Mutating a nanobody against a SnoaL-like domain-containing protein

Target, a SnoaL-like domain-containing protein from Pseudomonadota: MLSRAFAEEFANDWLSAWNDRDIDRILSHYADDVVFHSPRIALVMENDATTVRGKKALQAYWTEALSRARSLFFAIDNVLVGSDAVTILYTNHREEKVAETFIFNEDGEVSLSIAAYGPA

Starting nanobody: EVQLVESGGGVVQPGGSLRLSCAASGFTLFFRSMSWVRQAPGKGPEWVSSIRVYNGEILYADSVKGRFTISRDNSKNTLYLQMNSLRPEDTALYYCAKEHLSKGRFDYSSQGTLVTVSS

The two are predicted to dock like this:
């Protein structure tokens, strides 16, 4: 069962990596077979996709997303702890509230992640 | 690049103590399950102790319970094994390893530091 200490350290490292635009450090948290869900995928990729499957595809997606978000900054609001999950509540550079949930595998890697957005 | 570099081995009398260190680079220890493994001369590897990733659950082999203590210092990205009440049968090459539980093997391991317990 996940500890609050693990969840808080993960959230801090994850947000720091995003704010540093350090894609390799971001991806270091993820399993090779990760599945990522977000309503923003379709917008960034200009298609109908709602998921990205695999670490290589995720790298490509986030590279494109960062190129479009030149002033990206995430500010942590809270960290919620599940049994095998962490939800990070944060505010992005567009003032959107985001709930991002991470499901971890037995090796400490994110195998499933879901981003959900509140109203601006 | 991932590296694990261990230190702290040596020769000690029975009943003595040693502290092994394992410094990690290229990944953050806190986010991974880590183990100490030993290999006595002419024998296969023997798992000694682990810290599990999520809750920091600590596990020991029955042969070392009560005598050995695994720990980590996240600020130094370093894993430790405090070995007390050492016995001749603890003589082995000790190494640290990053676990990969889904594959039933280790992703990375250090080269090892020799611990010799003899009178």
């Amino acid at each position: 069962m996940l500890s609050r200490a693990f969840a808080e350290e993960f959230a801090n490292d994850w947000l720091s990596a995003w704010n540093d635009r350090d894609i390799d450090r971001i991806l270091s948290h993820y399993a090779d077979d990760v599945v990522f869900h977000s309503p923003r995928i379709a917008l960034v990729m200009e298609n109908d996709a709602t998921t990205v499957r695999g670490k290589k595809a995720l790298q490509a997606y986030w590279t494109e997303a960062l190129s479009r978000a030149r002033s990206l900054f995430f500010a942590i609001d809270n960290v919620l702890v599940g049994s095998d999950a962490v939800t990070i509540l944060y505010t992005n550079h567009r003032e959107e509230k985001v709930a991002e949930t991470f499901i971890f595998n037995e090796d400490g890697e994110v195998s499933l992640s879901i981003a959900a957005y509140g109203p601006a | 690049e991932v590296q694990l570099v261990e230190s702290g081995g040596g020769v000690v009398q029975p009943g003595g103590s040693l502290r092994l260190s394992c410094a990690a680079s290229g990944f953050t220890l806190f986010f991974r399950s880590m183990s100490w493994v030993r290999q006595a001369p002419g024998k296969g590897p023997e798992w000694v102790s682990s810290i599990r990733v999520y809750n920091g659950e600590i596990l020991y082999a029955d042969s070392v319970k009560g005598r050995f203590t695994i720990s980590r210092d996240n600020s130094k990205n370093t894993l430790y094994l405090q070995m007390n009440s050492l016995r001749p049968e603890d003589t082995a090459l000790y190494y640290c390893a990053k676990e990969h539980l889904s594959k039933g093997r280790f992703d990375y391991s250090s080269q090892g530091t020799l611990v010799t317990v003899s009178s």

The target site combined a hydrophobic patch (Leu2, Phe6, Phe10, Phe104) with acidic residues on a helix (Glu9, Asp13) and in loops (Asp33, Glu106, Asp107). Binder Phe30, Phe31, Val53 and Tyr54 covered the patch, while binder His100, Leu101 and Ser102 met target Glu106 and Asp107. Numbering is sequential along each chain, with no antibody scheme.

All structures and binding outcomes here were computed, not measured. Each mutant was made from the template, meaning the best nanobody so far.

1. With histidine 100 to tyrosine and serine 102 to glycine, the binder was predicted to bind worse. Both original residues had hydrogen-bonded to target Asp107, and the mutant could not be placed reliably. Disturbing those bonds was a plausible cause.

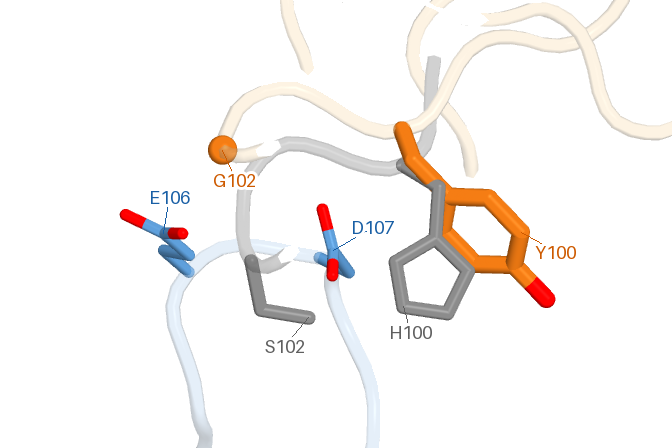
Histidine 100 to tyrosine and serine 102 to glycine, with old side chains gray, new ones orange, and target Glu106 and Asp107 blue. Throughout, dashed lines are the polar contacts of just the one model drawn; some don't hold up in repeat predictions, and the text doesn't count them.

2. By the model's reckoning, serine 33 to tyrosine with tyrosine 54 to tryptophan made a far weaker binder than the template. Binder Ser33 had made no lasting contact, whereas Tyr54 had lain against target Leu2, Phe6 and Phe104. No dependable pose emerged, perhaps because one or both larger rings did not fit.

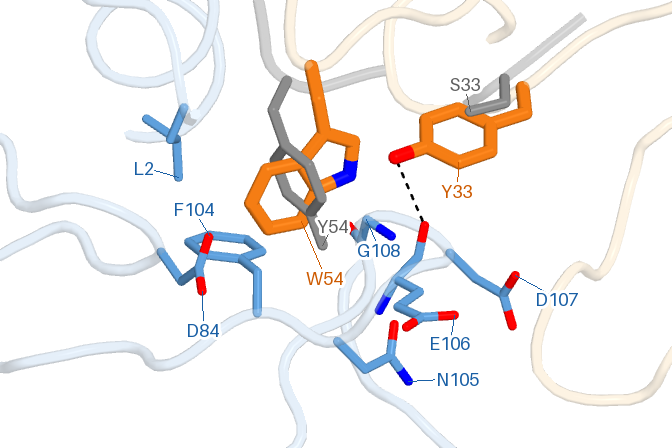
Serine 33 to tyrosine and tyrosine 54 to tryptophan, with target Leu2, Asp84 and Phe104.

3. After tyrosine 54 to aspartate and serine 102 to arginine, predicted binding deteriorated sharply. The new contacts were uncertain, but aspartate would have put a negative charge against hydrophobic target residues and near Glu106. The arginine's effect could not be separated out.

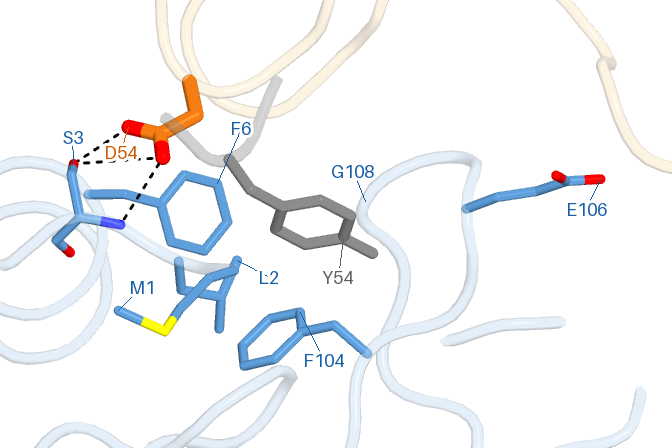
Tyrosine 54 to aspartate, with target Leu2, Phe6, Phe104 and Glu106.

4. Arginine 32 to proline with tyrosine 54 to histidine was predicted to be highly detrimental, leaving no clear binding mode. Proline could not have replaced binder Arg32's hydrogen bonds to the backbone of target Ser28 and Gly108. Histidine probably also offered the patch less hydrophobic surface.

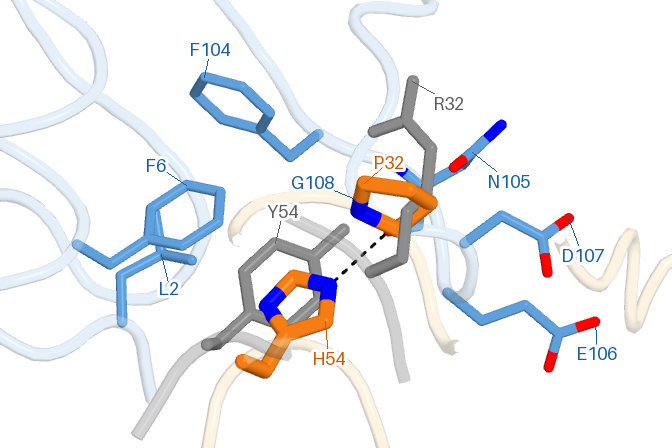
Arginine 32 to proline and tyrosine 54 to histidine, with target Phe6, Phe104 and Gly108.

5. The computed affinity from valine 53 to lysine and serine 102 to asparagine trailed the template's by a wide margin. Binder Val53 had rested on target Phe6 and Gly108. A long, charged side chain may have suited that spot poorly, though the pose was unresolved and asparagine could have contributed.

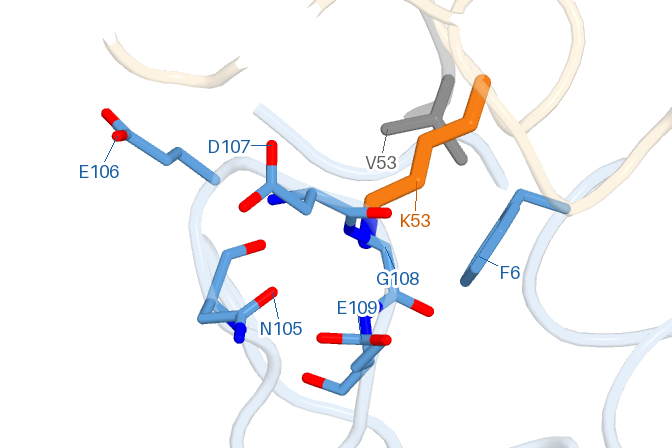
Valine 53 to lysine, laid onto the template's pose, with target Phe6 and Gly108.

6. With histidine 100 and serine 102 both changed to tyrosine, the binder was expected to bind far worse. No convincing arrangement replaced the hydrogen bonds to target Glu106 and Asp107. Only position 102 differed from mutant 1, suggesting that tyrosine was tolerated less well there than glycine.

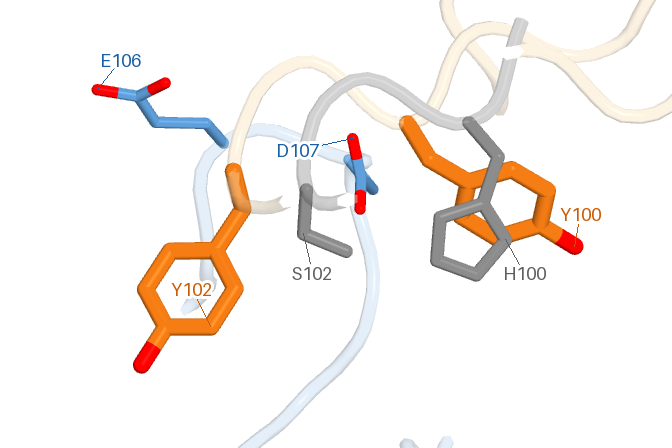
Histidine 100 and serine 102 to tyrosine, with target Glu106 and Asp107.

7. The model rated phenylalanine 31 to lysine a far weaker binder than the template, with no settled pose. The ring had touched target Phe6, Glu9, Phe10, Asp13 and His29. Even beside two acids, a positive charge apparently could not substitute for that packing.

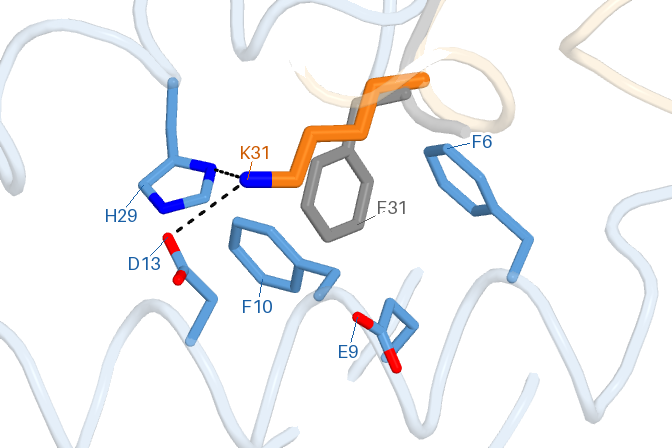
Phenylalanine 31 to lysine, with target Phe6, Glu9, Phe10, Asp13 and His29.

8. After histidine 100 to asparagine and serine 102 to arginine, predicted binding improved. Binder Asn100 only grazed target Asp107, giving up histidine's hydrogen bond. Binder Arg102, however, formed a salt bridge with target Asp33, lay along Asn105 and Glu106, and made backbone hydrogen bonds to Glu106 and Asp107. Reaching an acid that serine had not contacted probably helped, although neither mutation was tested alone. This became the template.

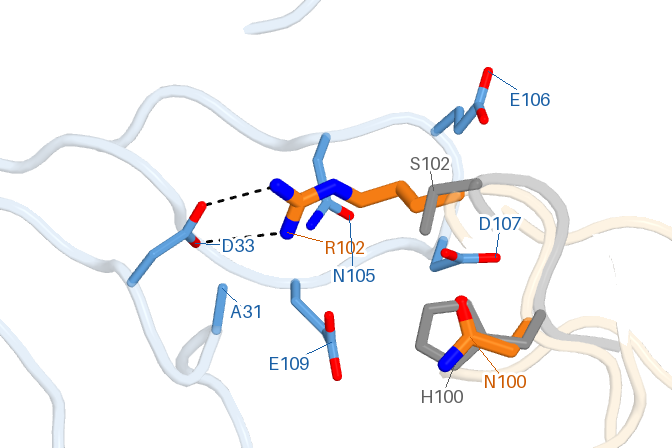
Histidine 100 to asparagine and serine 102 to arginine, with target Asp33, Glu106 and Asp107.

9. Threonine 28 to arginine with leucine 29 to isoleucine was predicted to be beneficial. Binder Thr28 had lacked a stable contact, but Arg28 formed salt bridges with target Glu9 and Asp13, one helical turn apart. Binder position 29 had no consistent partner before or after, making arginine the likelier contributor. Both mutations were carried forward.

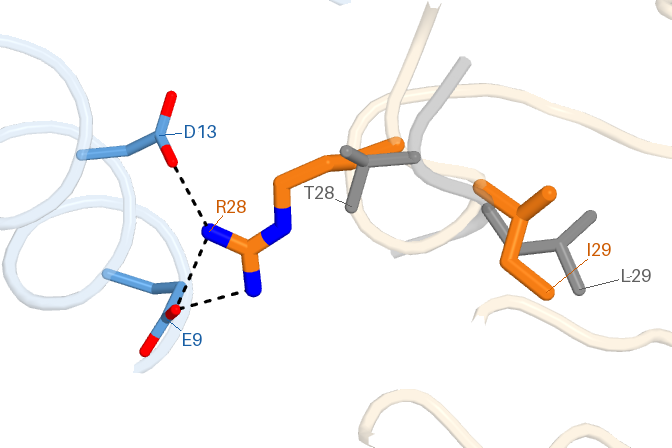
Threonine 28 to arginine and leucine 29 to isoleucine, with target Glu9 and Asp13.

10. The modelled affinity from arginine 28 to leucine and phenylalanine 31 to tryptophan fell far short of the template's. Leucine could not form salt bridges with target Glu9 and Asp13, and tryptophan may have been too bulky for phenylalanine's place. There was no trustworthy pose to check this against.

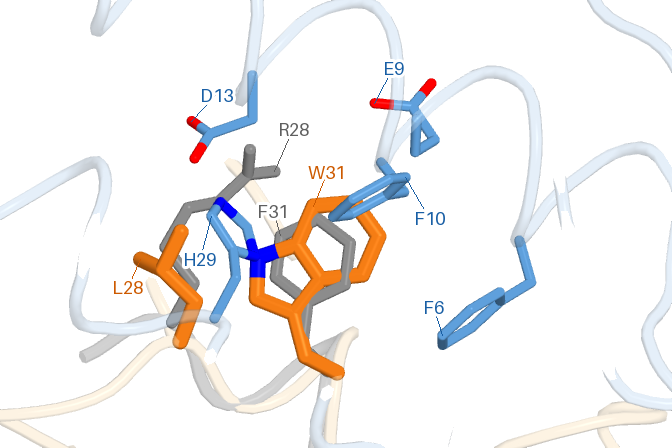
Arginine 28 to leucine and phenylalanine 31 to tryptophan, with target Phe6, Glu9 and Asp13.

11. With phenylalanine 31 to lysine and leucine 101 to tyrosine, the binder was predicted to bind far worse, and its placement was uncertain. Lysine alone had been costly in mutant 7, so this said little about replacing binder Leu101 against target Glu106.

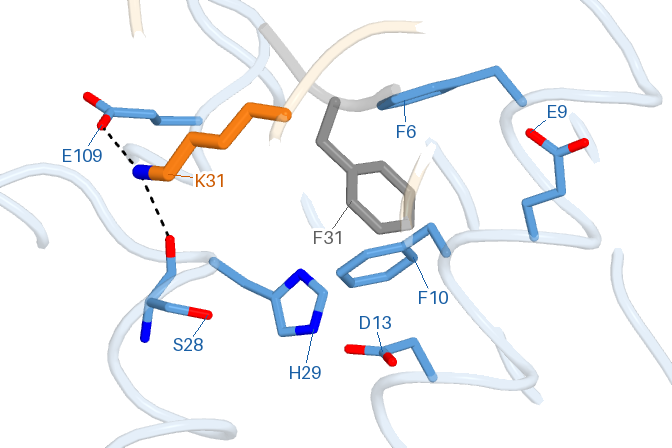
Phenylalanine 31 to lysine, with target Phe6, Phe10 and His29.

12. By the model's reckoning, arginine 28 to asparagine gave a weaker binder than the template. The short, neutral side chain lost both salt bridges and merely brushed target Asp13. This single mutation supported the value of a long, positive residue here.

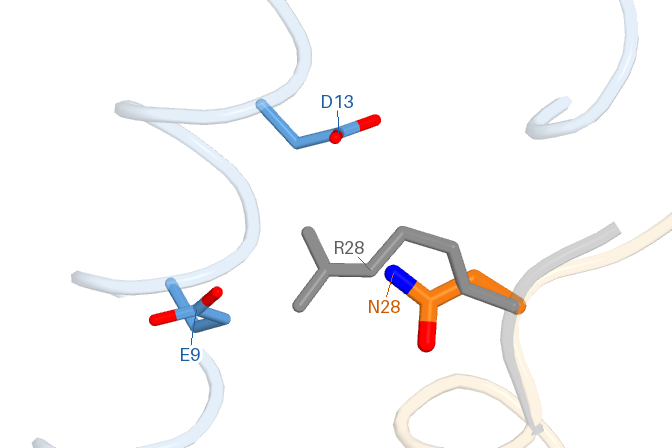
Arginine 28 to asparagine, with target Glu9 and Asp13.

13. After arginine 102 to tyrosine, computed binding deteriorated. The ring leaned on target Asn105 and Asp107, but the Asp33 salt bridge and this position's backbone hydrogen bonds were gone, and binder Tyr54 lost target Phe104. New contacts, from binder Lys98 and Asn100 to target Glu109 and from binder Leu101 to target Asp107, apparently did not compensate.

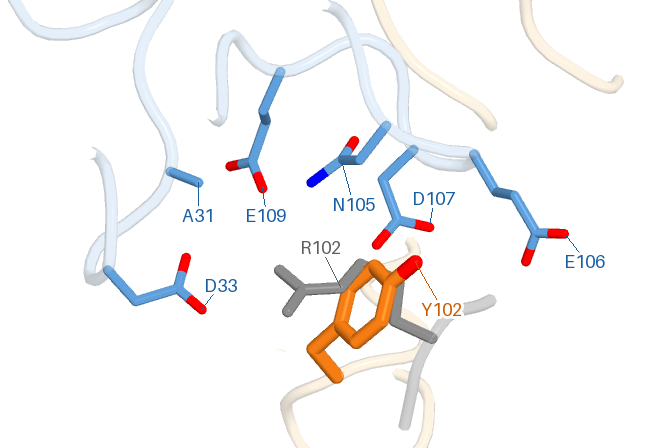
Arginine 102 to tyrosine, with target Asp33, Asn105, Asp107 and Glu109.

14. Phenylalanine 30 to arginine with arginine 102 to tyrosine was predicted to be strongly detrimental, with no reliable pose. Binder Phe30 had packed against target Phe6 and Glu9. The larger drop than in mutant 13 suggested that arginine was a poor substitute for that ring.

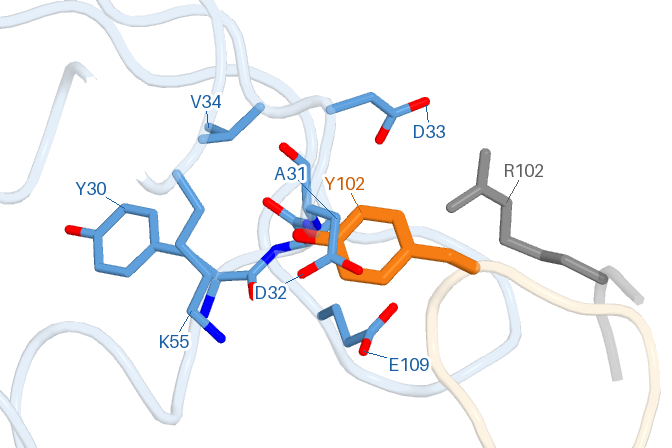
Arginine 102 to tyrosine, laid onto the template's pose, with target Ala31, Asp33 and Glu109.

15. The predicted affinity conferred by tyrosine 54 to methionine exceeded the template's. Methionine kept the packing on target Leu2, Phe6, Phe104 and Gly108, traded Met1 for Glu106, and gained backbone hydrogen bonds with Ser3. Binder Val53 also reached target Asp107. Tyrosine's hydrogen bonds to the target backbone at Asn105 and Gly108 were lost, as was binder Arg32's to Gly108. A flexible, nonpolar chain may have fitted the patch well enough to outweigh those losses. The mutation was kept.

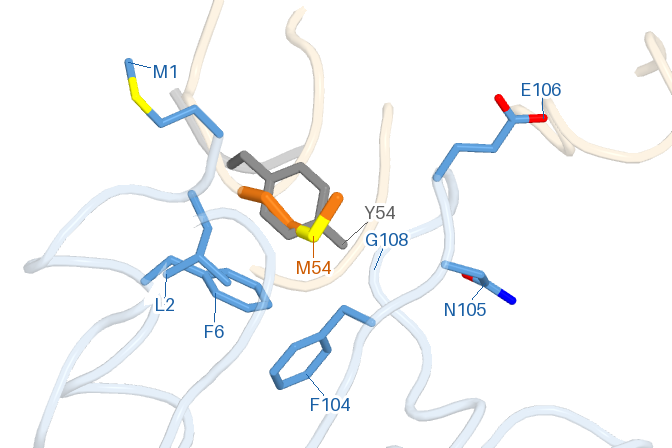
Tyrosine 54 to methionine, with target Leu2, Phe6, Phe104 and Glu106.

16. With arginine 28 to asparagine and leucine 101 to tryptophan, the binder was expected to bind worse. Binder Trp101 retained leucine's packing on target Glu106 and backbone hydrogen bond to Asp107, while binder Asn28 held no steady contact. The missing salt bridges were the likelier cause, as in mutant 12.

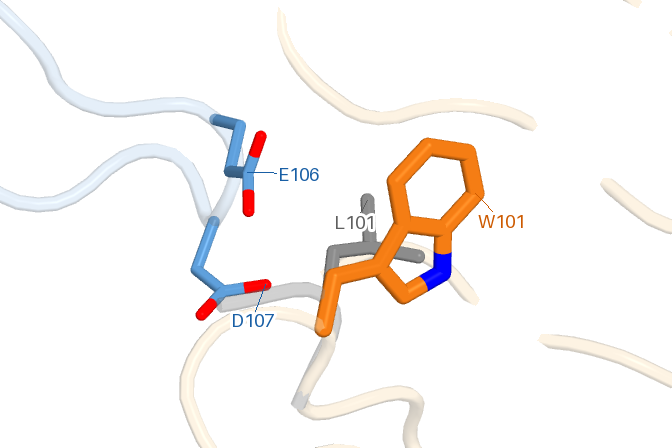
Leucine 101 to tryptophan, with target Glu106 and Asp107.

The best design was mutant 15, predicted to bind far better than the start, with a confidently modelled interface. It carried Arg28, Ile29, Met54, Asn100 and Arg102.

Final sequence: EVQLVESGGGVVQPGGSLRLSCAASGFRIFFRSMSWVRQAPGKGPEWVSSIRVMNGEILYADSVKGRFTISRDNSKNTLYLQMNSLRPEDTALYYCAKENLRKGRFDYSSQGTLVTVSS

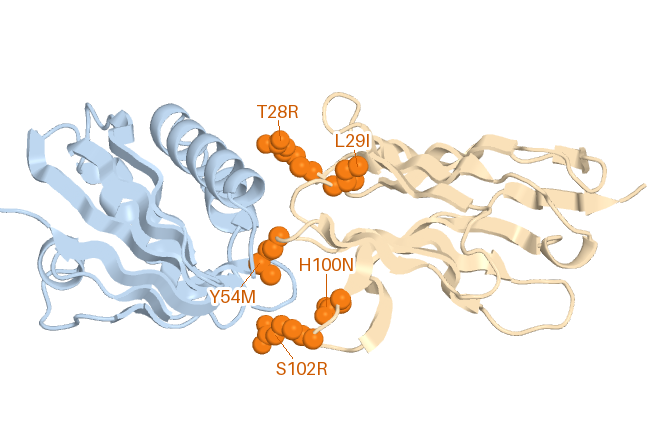
The final complex, with the target pale blue, the binder pale orange and the mutated side chains as orange spheres.

The predictions favored a hydrophobic center flanked by long, positive side chains. Binder Phe30, Phe31, Val53 and Met54 surrounded target Phe6, while binder Arg28 paired with target Glu9 and Asp13, and binder Arg102 with target Asp33. Binder Arg32 and the backbone at 101 and 102 added hydrogen bonds.

They disfavored lysine at binder position 31, asparagine at 28 and tyrosine at 102. Charges at 30, 53 or 54, tryptophan at 31 or 54, histidine at 54 and proline at 32 also fared poorly, though only in double mutants. Positive charge appeared to pay where it reached an acid without displacing hydrophobic packing.